Mutating a nanobody against Immunity protein 51

The target is Immunity protein 51 from the Terrabacteria group, possibly a single domain of it: MNEDLEKKLEPFFWIEYKGGVSLGLSAGSFKKEIFDTRKDEGFEGNGYDWGSLARVFLNEKMPELKGEINLDPEAEMFSAYSKNAMALQKFALGFRAMCDDDEMMSNLFSQVEID

The starting nanobody, numbered sequentially rather than by an antibody scheme: QVQLVESGGGLVQAGGSLRLSCAASGRTSSIAAVGWFRQAPGKEREIVGAILWFGPYTYYADSVRGRVTISRDYAQNTVYLQMNSLKPEDTAVYYCAAKTGRSLNEPPTEEEADYWGQGTQVTVSS

The predicted pose of the binder on its target:
Amino acid sequence: MNEDLEKKLEPFFWIEYKGGVSLGLSAGSFKKEIFDTRKDEGFEGNGYDWGSLARVFLNEKMPELKGEINLDPEAEMFSAYSKNAMALQKFALGFRAMCDDDEMMSNLFSQVEID
Amino acid sequence: QVQLVESGGGLVQAGGSLRLSCAASGRTSSIAAVGWFRQAPGKEREIVGAILWFGPYTYYADSVRGRVTISRDYAQNTVYLQMNSLKPEDTAVYYCAAKTGRSLNEPPTEEEADYWGQGTQVTVSS
């Protein structure tokens, strides 16, 4: 990954290691305003909420990557990883670009199911 | 812009256990991975193990395989090194190190580390 790609992914970060790649986000502030639109349903913009949004994004926008991308969110962070660097990079760029499109992001978030 | 502080070192008998802590402060959101290194007297510093801050990857050196576990606590910005079945050969100063770069070698190298702690002494008596 070059410096330009790393900047395009901010505030997500990317790390490569033997056997895989990971995309991470320290959750809780980035795009919190979108998650706040459903705050009365319990959404906080935490890592689990980001994980749910990512699953909808994969299903709707990049279904061909579903078998390649592993989502492993926690309360403080969103994490996605894959042993296929090309697949994760495609997901990362698309998911990050979604964050710049408030209408698309809100539409996908509206499809996230509640318990 | 990241500060690391190790704690939990000390004297322990062979066969015993010890848990080291590495507390991170500052721009901790920039941390991609944390590693533990050790330096025994008269030896070069060597990797003990490493963990991604985000993701599934862990690494353990062969010399400690099966005897150590690295874990993290995101709320406390802390990484732990649990060491079991300690041997006199494990006597060393243990350092935590953090990396913010885009890749992690295997084994992780000290040249990759961007930040280092001051070290904590572990002494295993026979």

Every structure and every change in binding described here is predicted, not measured.

The first step is G55S, in the nanobody's CDR2 loop, and predicted affinity falls. Gly55 only grazes the target's Ser22 and Ser79, and the serine version cannot be placed on the target with confidence. The loop may need glycine's small size or its unusual backbone freedom. The starting design remains the running best.

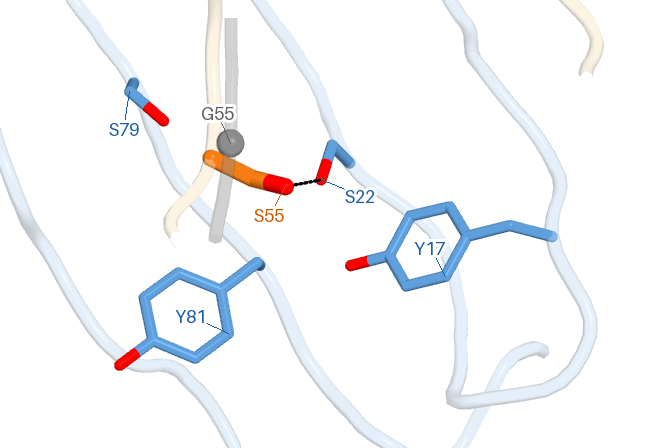
G55S, with the old residue in gray, the new side chain in orange, and target Tyr17, Ser22, Ser79 and Tyr81 in blue. These views use one predicted model apiece and draw its polar contacts as dashes; the text goes by what most predictions agree on, which may be fewer bonds.

Step two, S29W/F54V/Y57R, is computed to be unfavorable. In CDR1, Ser29 lightly touches target Phe13 and Ser26. In CDR2, Phe54 rests against target Phe13, Gly24 and Met77, and Tyr57 against target Tyr17. The variant has no reliable pose. Removing two contacting aromatic rings is a plausible cause, though the bulky new tryptophan could also contribute.

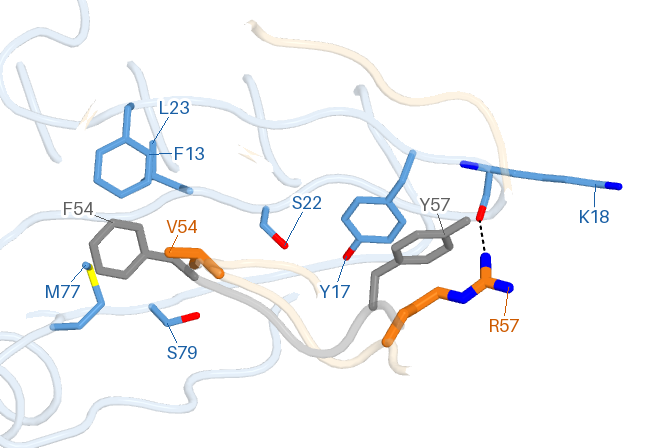
F54V and Y57R, with target residues including Phe13, Tyr17 and Met77.

With F54Q/G55E in step three, predicted affinity falls sharply, and no convincing complex emerges. Glutamine offers a polar amide where the nanobody's Phe54 met the greasy side chains of target Phe13 and Met77, while glutamate adds bulk and charge next door. Either could be responsible, and neither is kept.

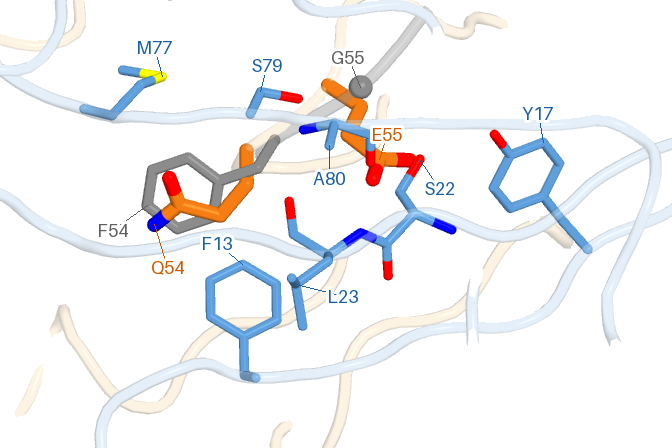
F54Q/G55E laid onto the earlier design's pose, near target Phe13, Ser22, Met77 and Ser79.

Step four makes W53R/E106D, and predicted affinity rises. Trp53 in CDR2 hardly reached target Met77, whereas Arg53 forms a hydrogen bond with target Ser26. In CDR3, the shorter Asp106 keeps both the packing and the salt bridge that glutamate made with target Lys18. Elsewhere, the nanobody's Pro56 gains contact with target Tyr17, and its framework Tyr74 loses contact with target Glu76. Trading an underused ring for a polar partner may help, but the two mutations are not tested separately. Both enter the running best.

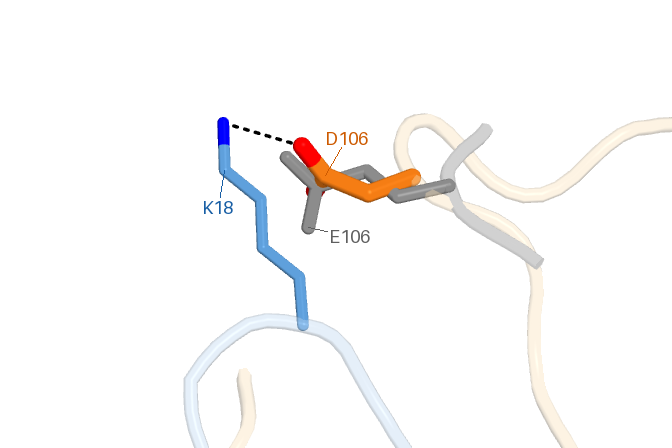
E106D beside target Lys18.

In step five, R53K/Y57L/G101N leaves the nanobody much less likely to bind, by the model. It replaces the arginine bonded to target Ser26, the ring lying on target Tyr17, and a CDR3 glycine that has no lasting contact but might shape its loop. The new pose is too uncertain to show which loss matters.

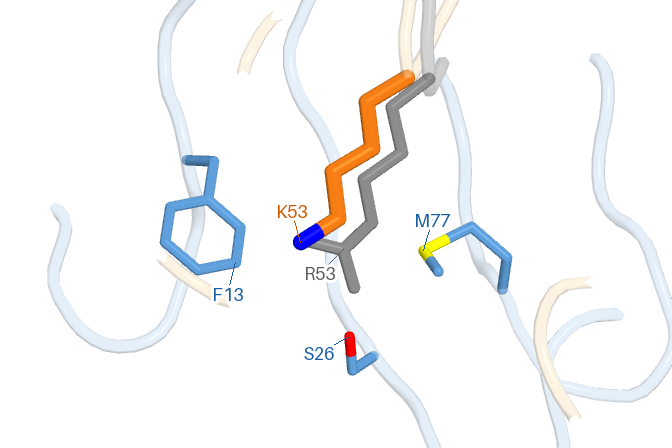
R53K, with target Phe13, Ser26 and Met77.

Step six is S103T alone, and it is computed to be favorable. This CDR3 residue sits against target Glu16 both before and after, so the contacts do not explain the gain. Threonine keeps the hydroxyl and adds a methyl branch that favors an extended backbone. That might steady its neighbors, Arg102 and Leu104, whose backbones hydrogen-bond to the backbone of target Glu16. Thr103 is carried forward.

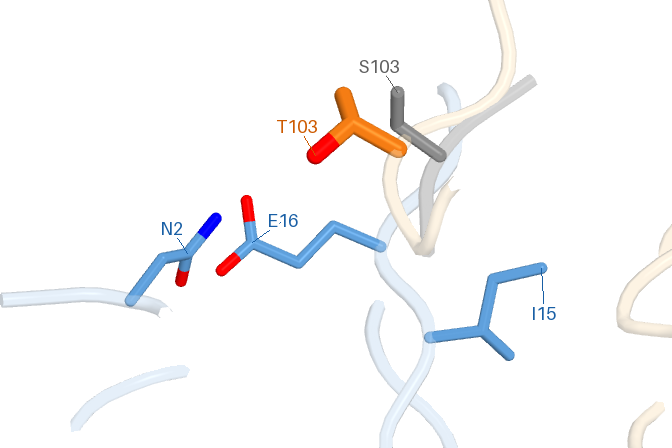
S103T, with target Asn2, Ile15 and Glu16.

T58I/K99Y/N105P follows in step seven, and predicted affinity rises. Position 58 in CDR2 and positions 99 and 105 in CDR3 make no steady contact with the target in either form. The contacts change elsewhere: the nanobody's Phe54 now also lies against target Ser22 and Leu23, while its Arg53 lets go of target Ser26. The effect is probably indirect, perhaps through loop shape, since proline restricts the backbone and the other two side chains could alter internal packing. No single mutation can take the credit, and all three join the running best.

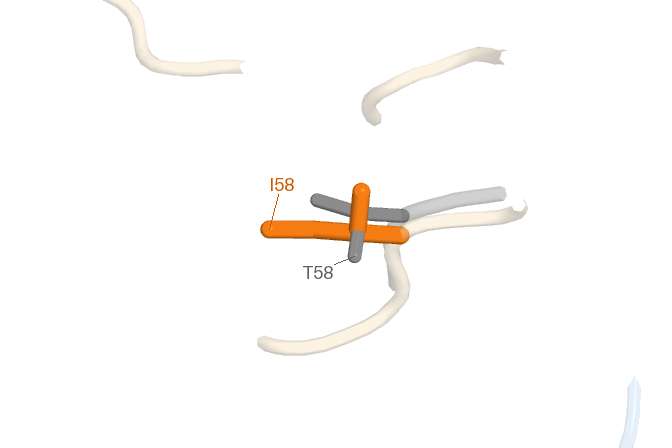
T58I, with no target residue close enough to be drawn.

Step eight, Y57I/T103S, is computed to be strongly unfavorable. In the running best, Tyr57 leans on target Tyr17 and Lys18, but isoleucine holds on to neither. Serine at 103 undoes an earlier gain and only brushes target Glu16. The nanobody's Phe54 also shifts, losing its packing with target Ile15, Ser22 and Leu23 while gaining target Leu25 and a backbone hydrogen bond to Ser22. Both loops seem to fit less snugly.

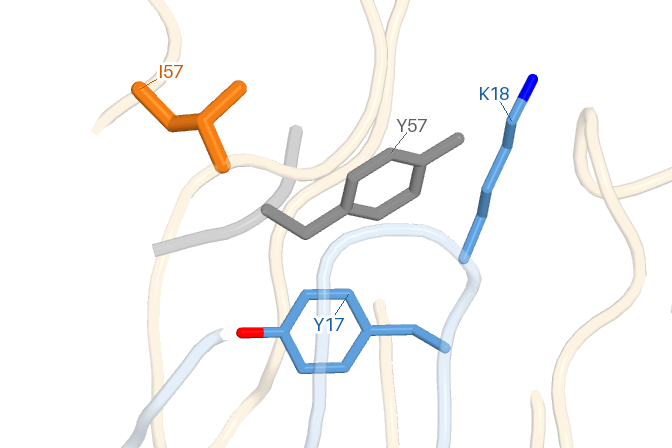
Y57I, with target Tyr17 and Lys18.

Step nine brings R102F/D106S to CDR3, and predicted affinity drops steeply. Arg102 lies against target Glu6 and Phe13. Phenylalanine keeps the backbone bond to target Glu16 and still touches Glu6, but exchanges Phe13 for target Met1. Ser106 stays against target Lys18 without the salt bridge. Each mutation removes a charge next to an opposite one on the target, which may explain why continued contact is not enough.

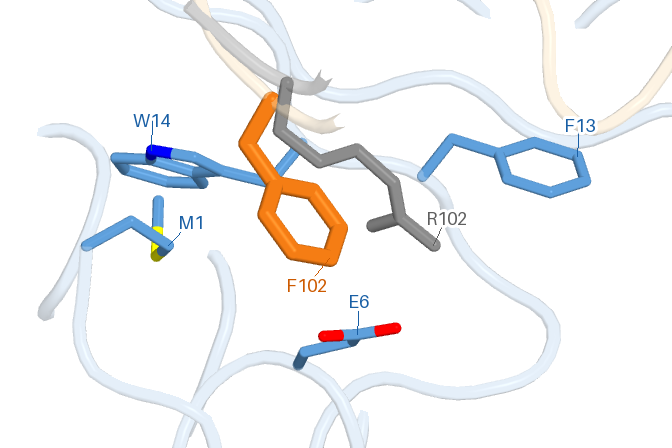
R102F, with target Met1, Glu6, Phe13 and Trp14.

G55Y, in step ten, makes binding far less likely in the model. A large ring replaces the glycine that skims target Ser22 and Ser79, and no dependable pose is found. As with serine, a side chain here may crowd the interface or distort CDR2.

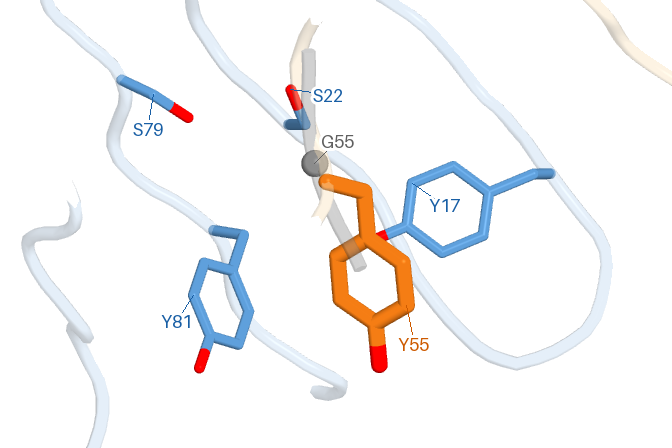
G55Y, with target Tyr17, Ser22, Ser79 and Tyr81.

Step eleven tries A32I in CDR1, and predicted affinity falls a long way. Ala32 nestles against target Phe13 and Ile15. Isoleucine keeps only Ile15, and the nanobody's Arg102 loses its own contact with target Phe13. A bigger hydrophobic group can look attractive beside a hydrophobic patch, but alanine's methyl may already fill the available room.

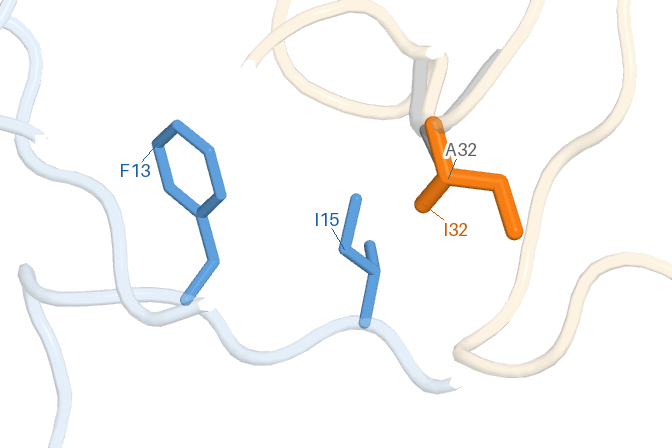
A32I, with target Phe13 and Ile15.

In step twelve, S30W/R102F is computed to be very unfavorable. Ser30 in CDR1 just reaches target Phe13, and tryptophan finds no stable partner. Phe102 retains target Glu6 and the backbone bond to Glu16, but not Phe13. The nanobody's Ala32 and Thr103 also come away from target Phe13 and Glu16, respectively. A second loss involving R102F casts suspicion on it, although neither step isolates it.

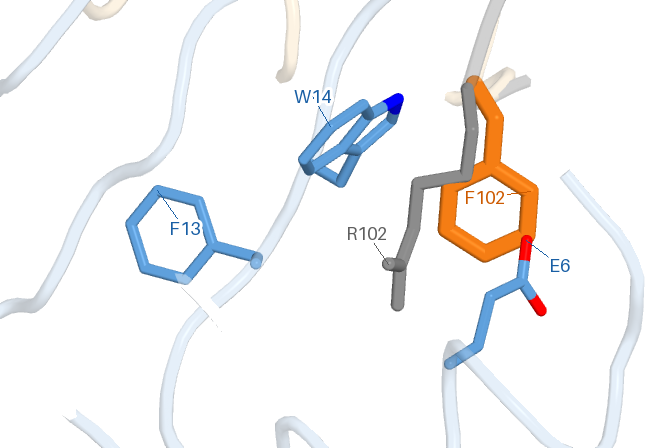
R102F, with target Glu6, Phe13 and Trp14.

Step thirteen combines S30F/G55D/R102Y, and the design is far less likely to bind, by the model. It puts a ring at the fringe of target Phe13, an acid beside target Ser22 and Ser79, and a neutral ring in place of the arginine next to target Glu6. Without a trustworthy pose the new contacts are unknown, but the result agrees with earlier changes at nanobody positions 55 and 102.

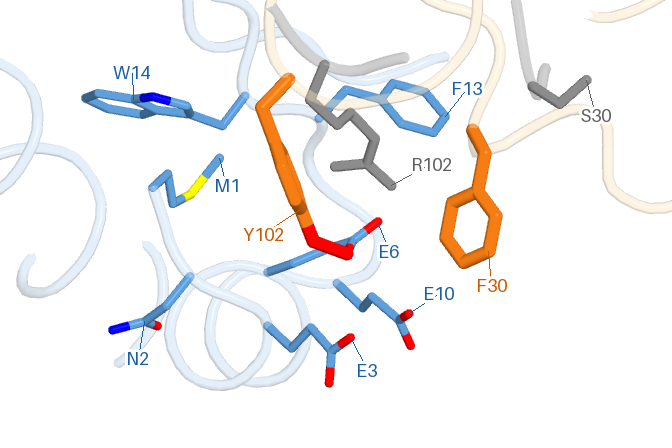
R102Y and S30F, with target residues including Glu6, Phe13 and Trp14.

With I31V/F54L/Y57H in step fourteen, predicted affinity falls heavily. Ile31 in CDR1 has only a glancing contact with target Phe13. Phe54, however, spreads across target Phe13, Ile15, Ser22, Leu23, Gly24 and Met77, and Tyr57 covers target Tyr17 and Lys18. Leucine is still hydrophobic and histidine still aromatic, yet the variant settles into no clear position. The size and shape of the original rings may matter as much as their chemical class.

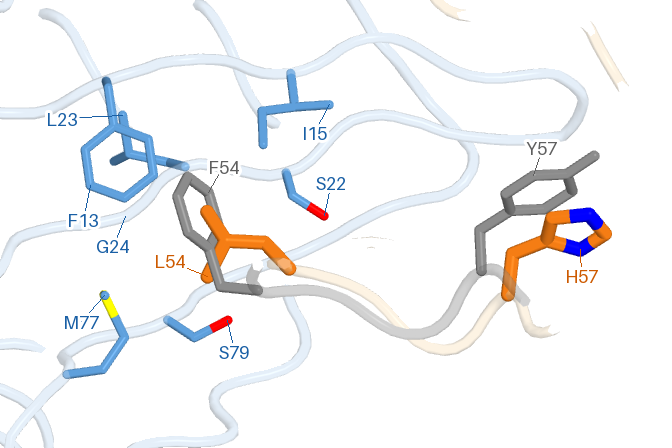
F54L and Y57H, with target residues including Phe13, Ile15, Gly24 and Met77.

Step fifteen applies G55S to the current running best, where it is computed to be strongly unfavorable. Ser55 touches target Tyr17 and hydrogen-bonds to it. The nanobody's Phe54 gains backbone hydrogen bonds to target Ser22 and Ser79, and its Arg53 regains target Ser26. Against that, nanobody Ala32 and Phe54 both lose target Ile15, and Phe54 no longer packs against Ser22. The added polar contacts apparently cannot pay for the disturbed packing.

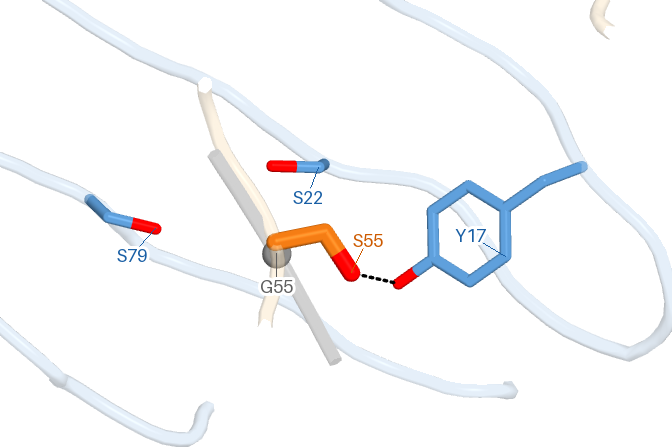
G55S, with target Tyr17, Ser22 and Ser79.

S29F/I58T/E112D, in step sixteen, lowers predicted affinity. Phe29 grazes target Phe13 just as serine did, while position 58 in CDR2 and position 112 in CDR3 still have no regular partner on the target. The bond from nanobody Arg53 to target Ser26 returns. These contacts do not account for the decline, and the reversal at 58 is only one possible cause.

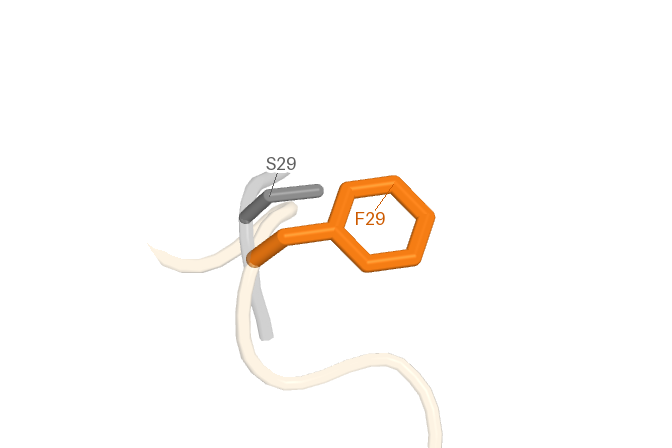
S29F, with no target residue near enough to be drawn.

Step seventeen pairs mutations in CDR2 and CDR3, Y57R/L104I, and the model finds binding much less likely. Arg57 loses the tyrosine's contacts with target Tyr17 and Lys18, and its positive charge may be unwelcome near that lysine. Ile104 keeps the backbone bond to target Glu16 and adds contact with target Ile15. Much as in step eight, the nanobody's Phe54 trades packing on target Ser22 and Leu23 for Leu25, which suggests that Tyr57 helps seat the whole loop.

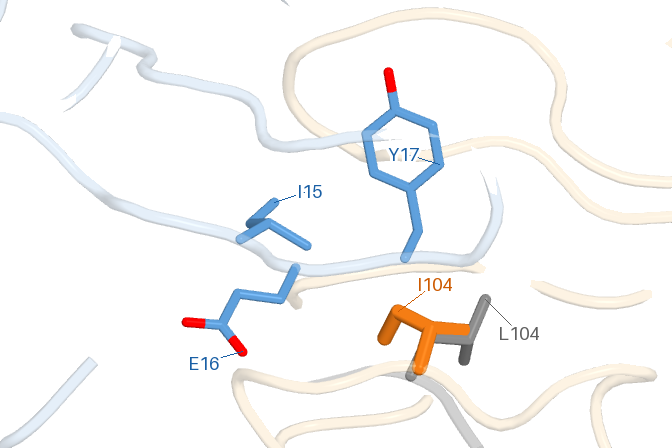
L104I, with target Ile15, Glu16 and Tyr17.

Step eighteen is R102V, and predicted affinity falls sharply. Valine makes only faint contact with target Ile15 and Glu16, giving up arginine's packing on target Glu6 and Phe13 as well as its backbone bond to Glu16. The nanobody's Ala32 loses target Phe13 too, although Arg53 recovers target Ser26. This mutation isolates position 102, where arginine's reach, and perhaps its charge, appear to be important.

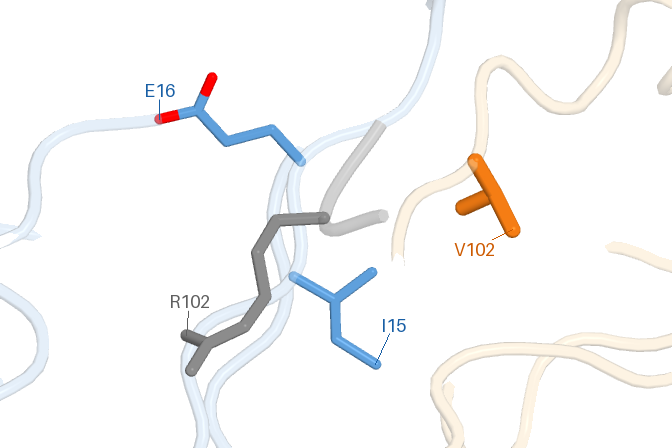
R102V, with the old binder laid onto the new pose beside target Ile15 and Glu16.

The best design overall is the one from step seven, carrying W53R/T58I/K99Y/S103T/N105P/E106D. Its predicted affinity is far above that of the start, and its interface is modelled with confidence.

Its sequence is: QVQLVESGGGLVQAGGSLRLSCAASGRTSSIAAVGWFRQAPGKEREIVGAILRFGPYIYYADSVRGRVTISRDYAQNTVYLQMNSLKPEDTAVYYCAAYTGRTLPDPPTEEEADYWGQGTQVTVSS

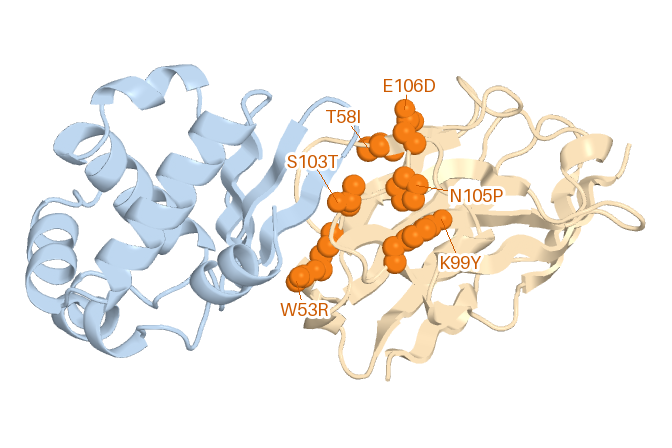
The final complex, with the target in pale blue, the nanobody in pale orange, and side chains that differ from the start as orange spheres.

The predictions favor a binder that lays aromatic CDR2 side chains across the target's strands: phenylalanine at 54 on the patch around target Phe13, Ile15 and Met77, and tyrosine at 57 against target Tyr17 and Lys18. Every variant replacing either ring fares worse, though always alongside other mutations. Small residues are preferred nearby, with glycine at 55 and alanine at 32. The nanobody's Leu52 and Pro56 add packing around target Tyr17, and its framework Tyr74 and Ala75 around target Glu76, but these positions go untested.

In CDR3, the predictions favor a long, positive arginine at 102 beside target Glu6 and Phe13, threonine at 103, backbone bonds from 102 and 104 to target Glu16, and probably an acid at 106 facing target Lys18. They argue against adding a side chain at 55, enlarging 32, or making 102 hydrophobic. They also discourage trading close packing for extra hydrogen bonds: the bond from nanobody Arg53 to target Ser26 appears in several losing variants and is absent from the best design.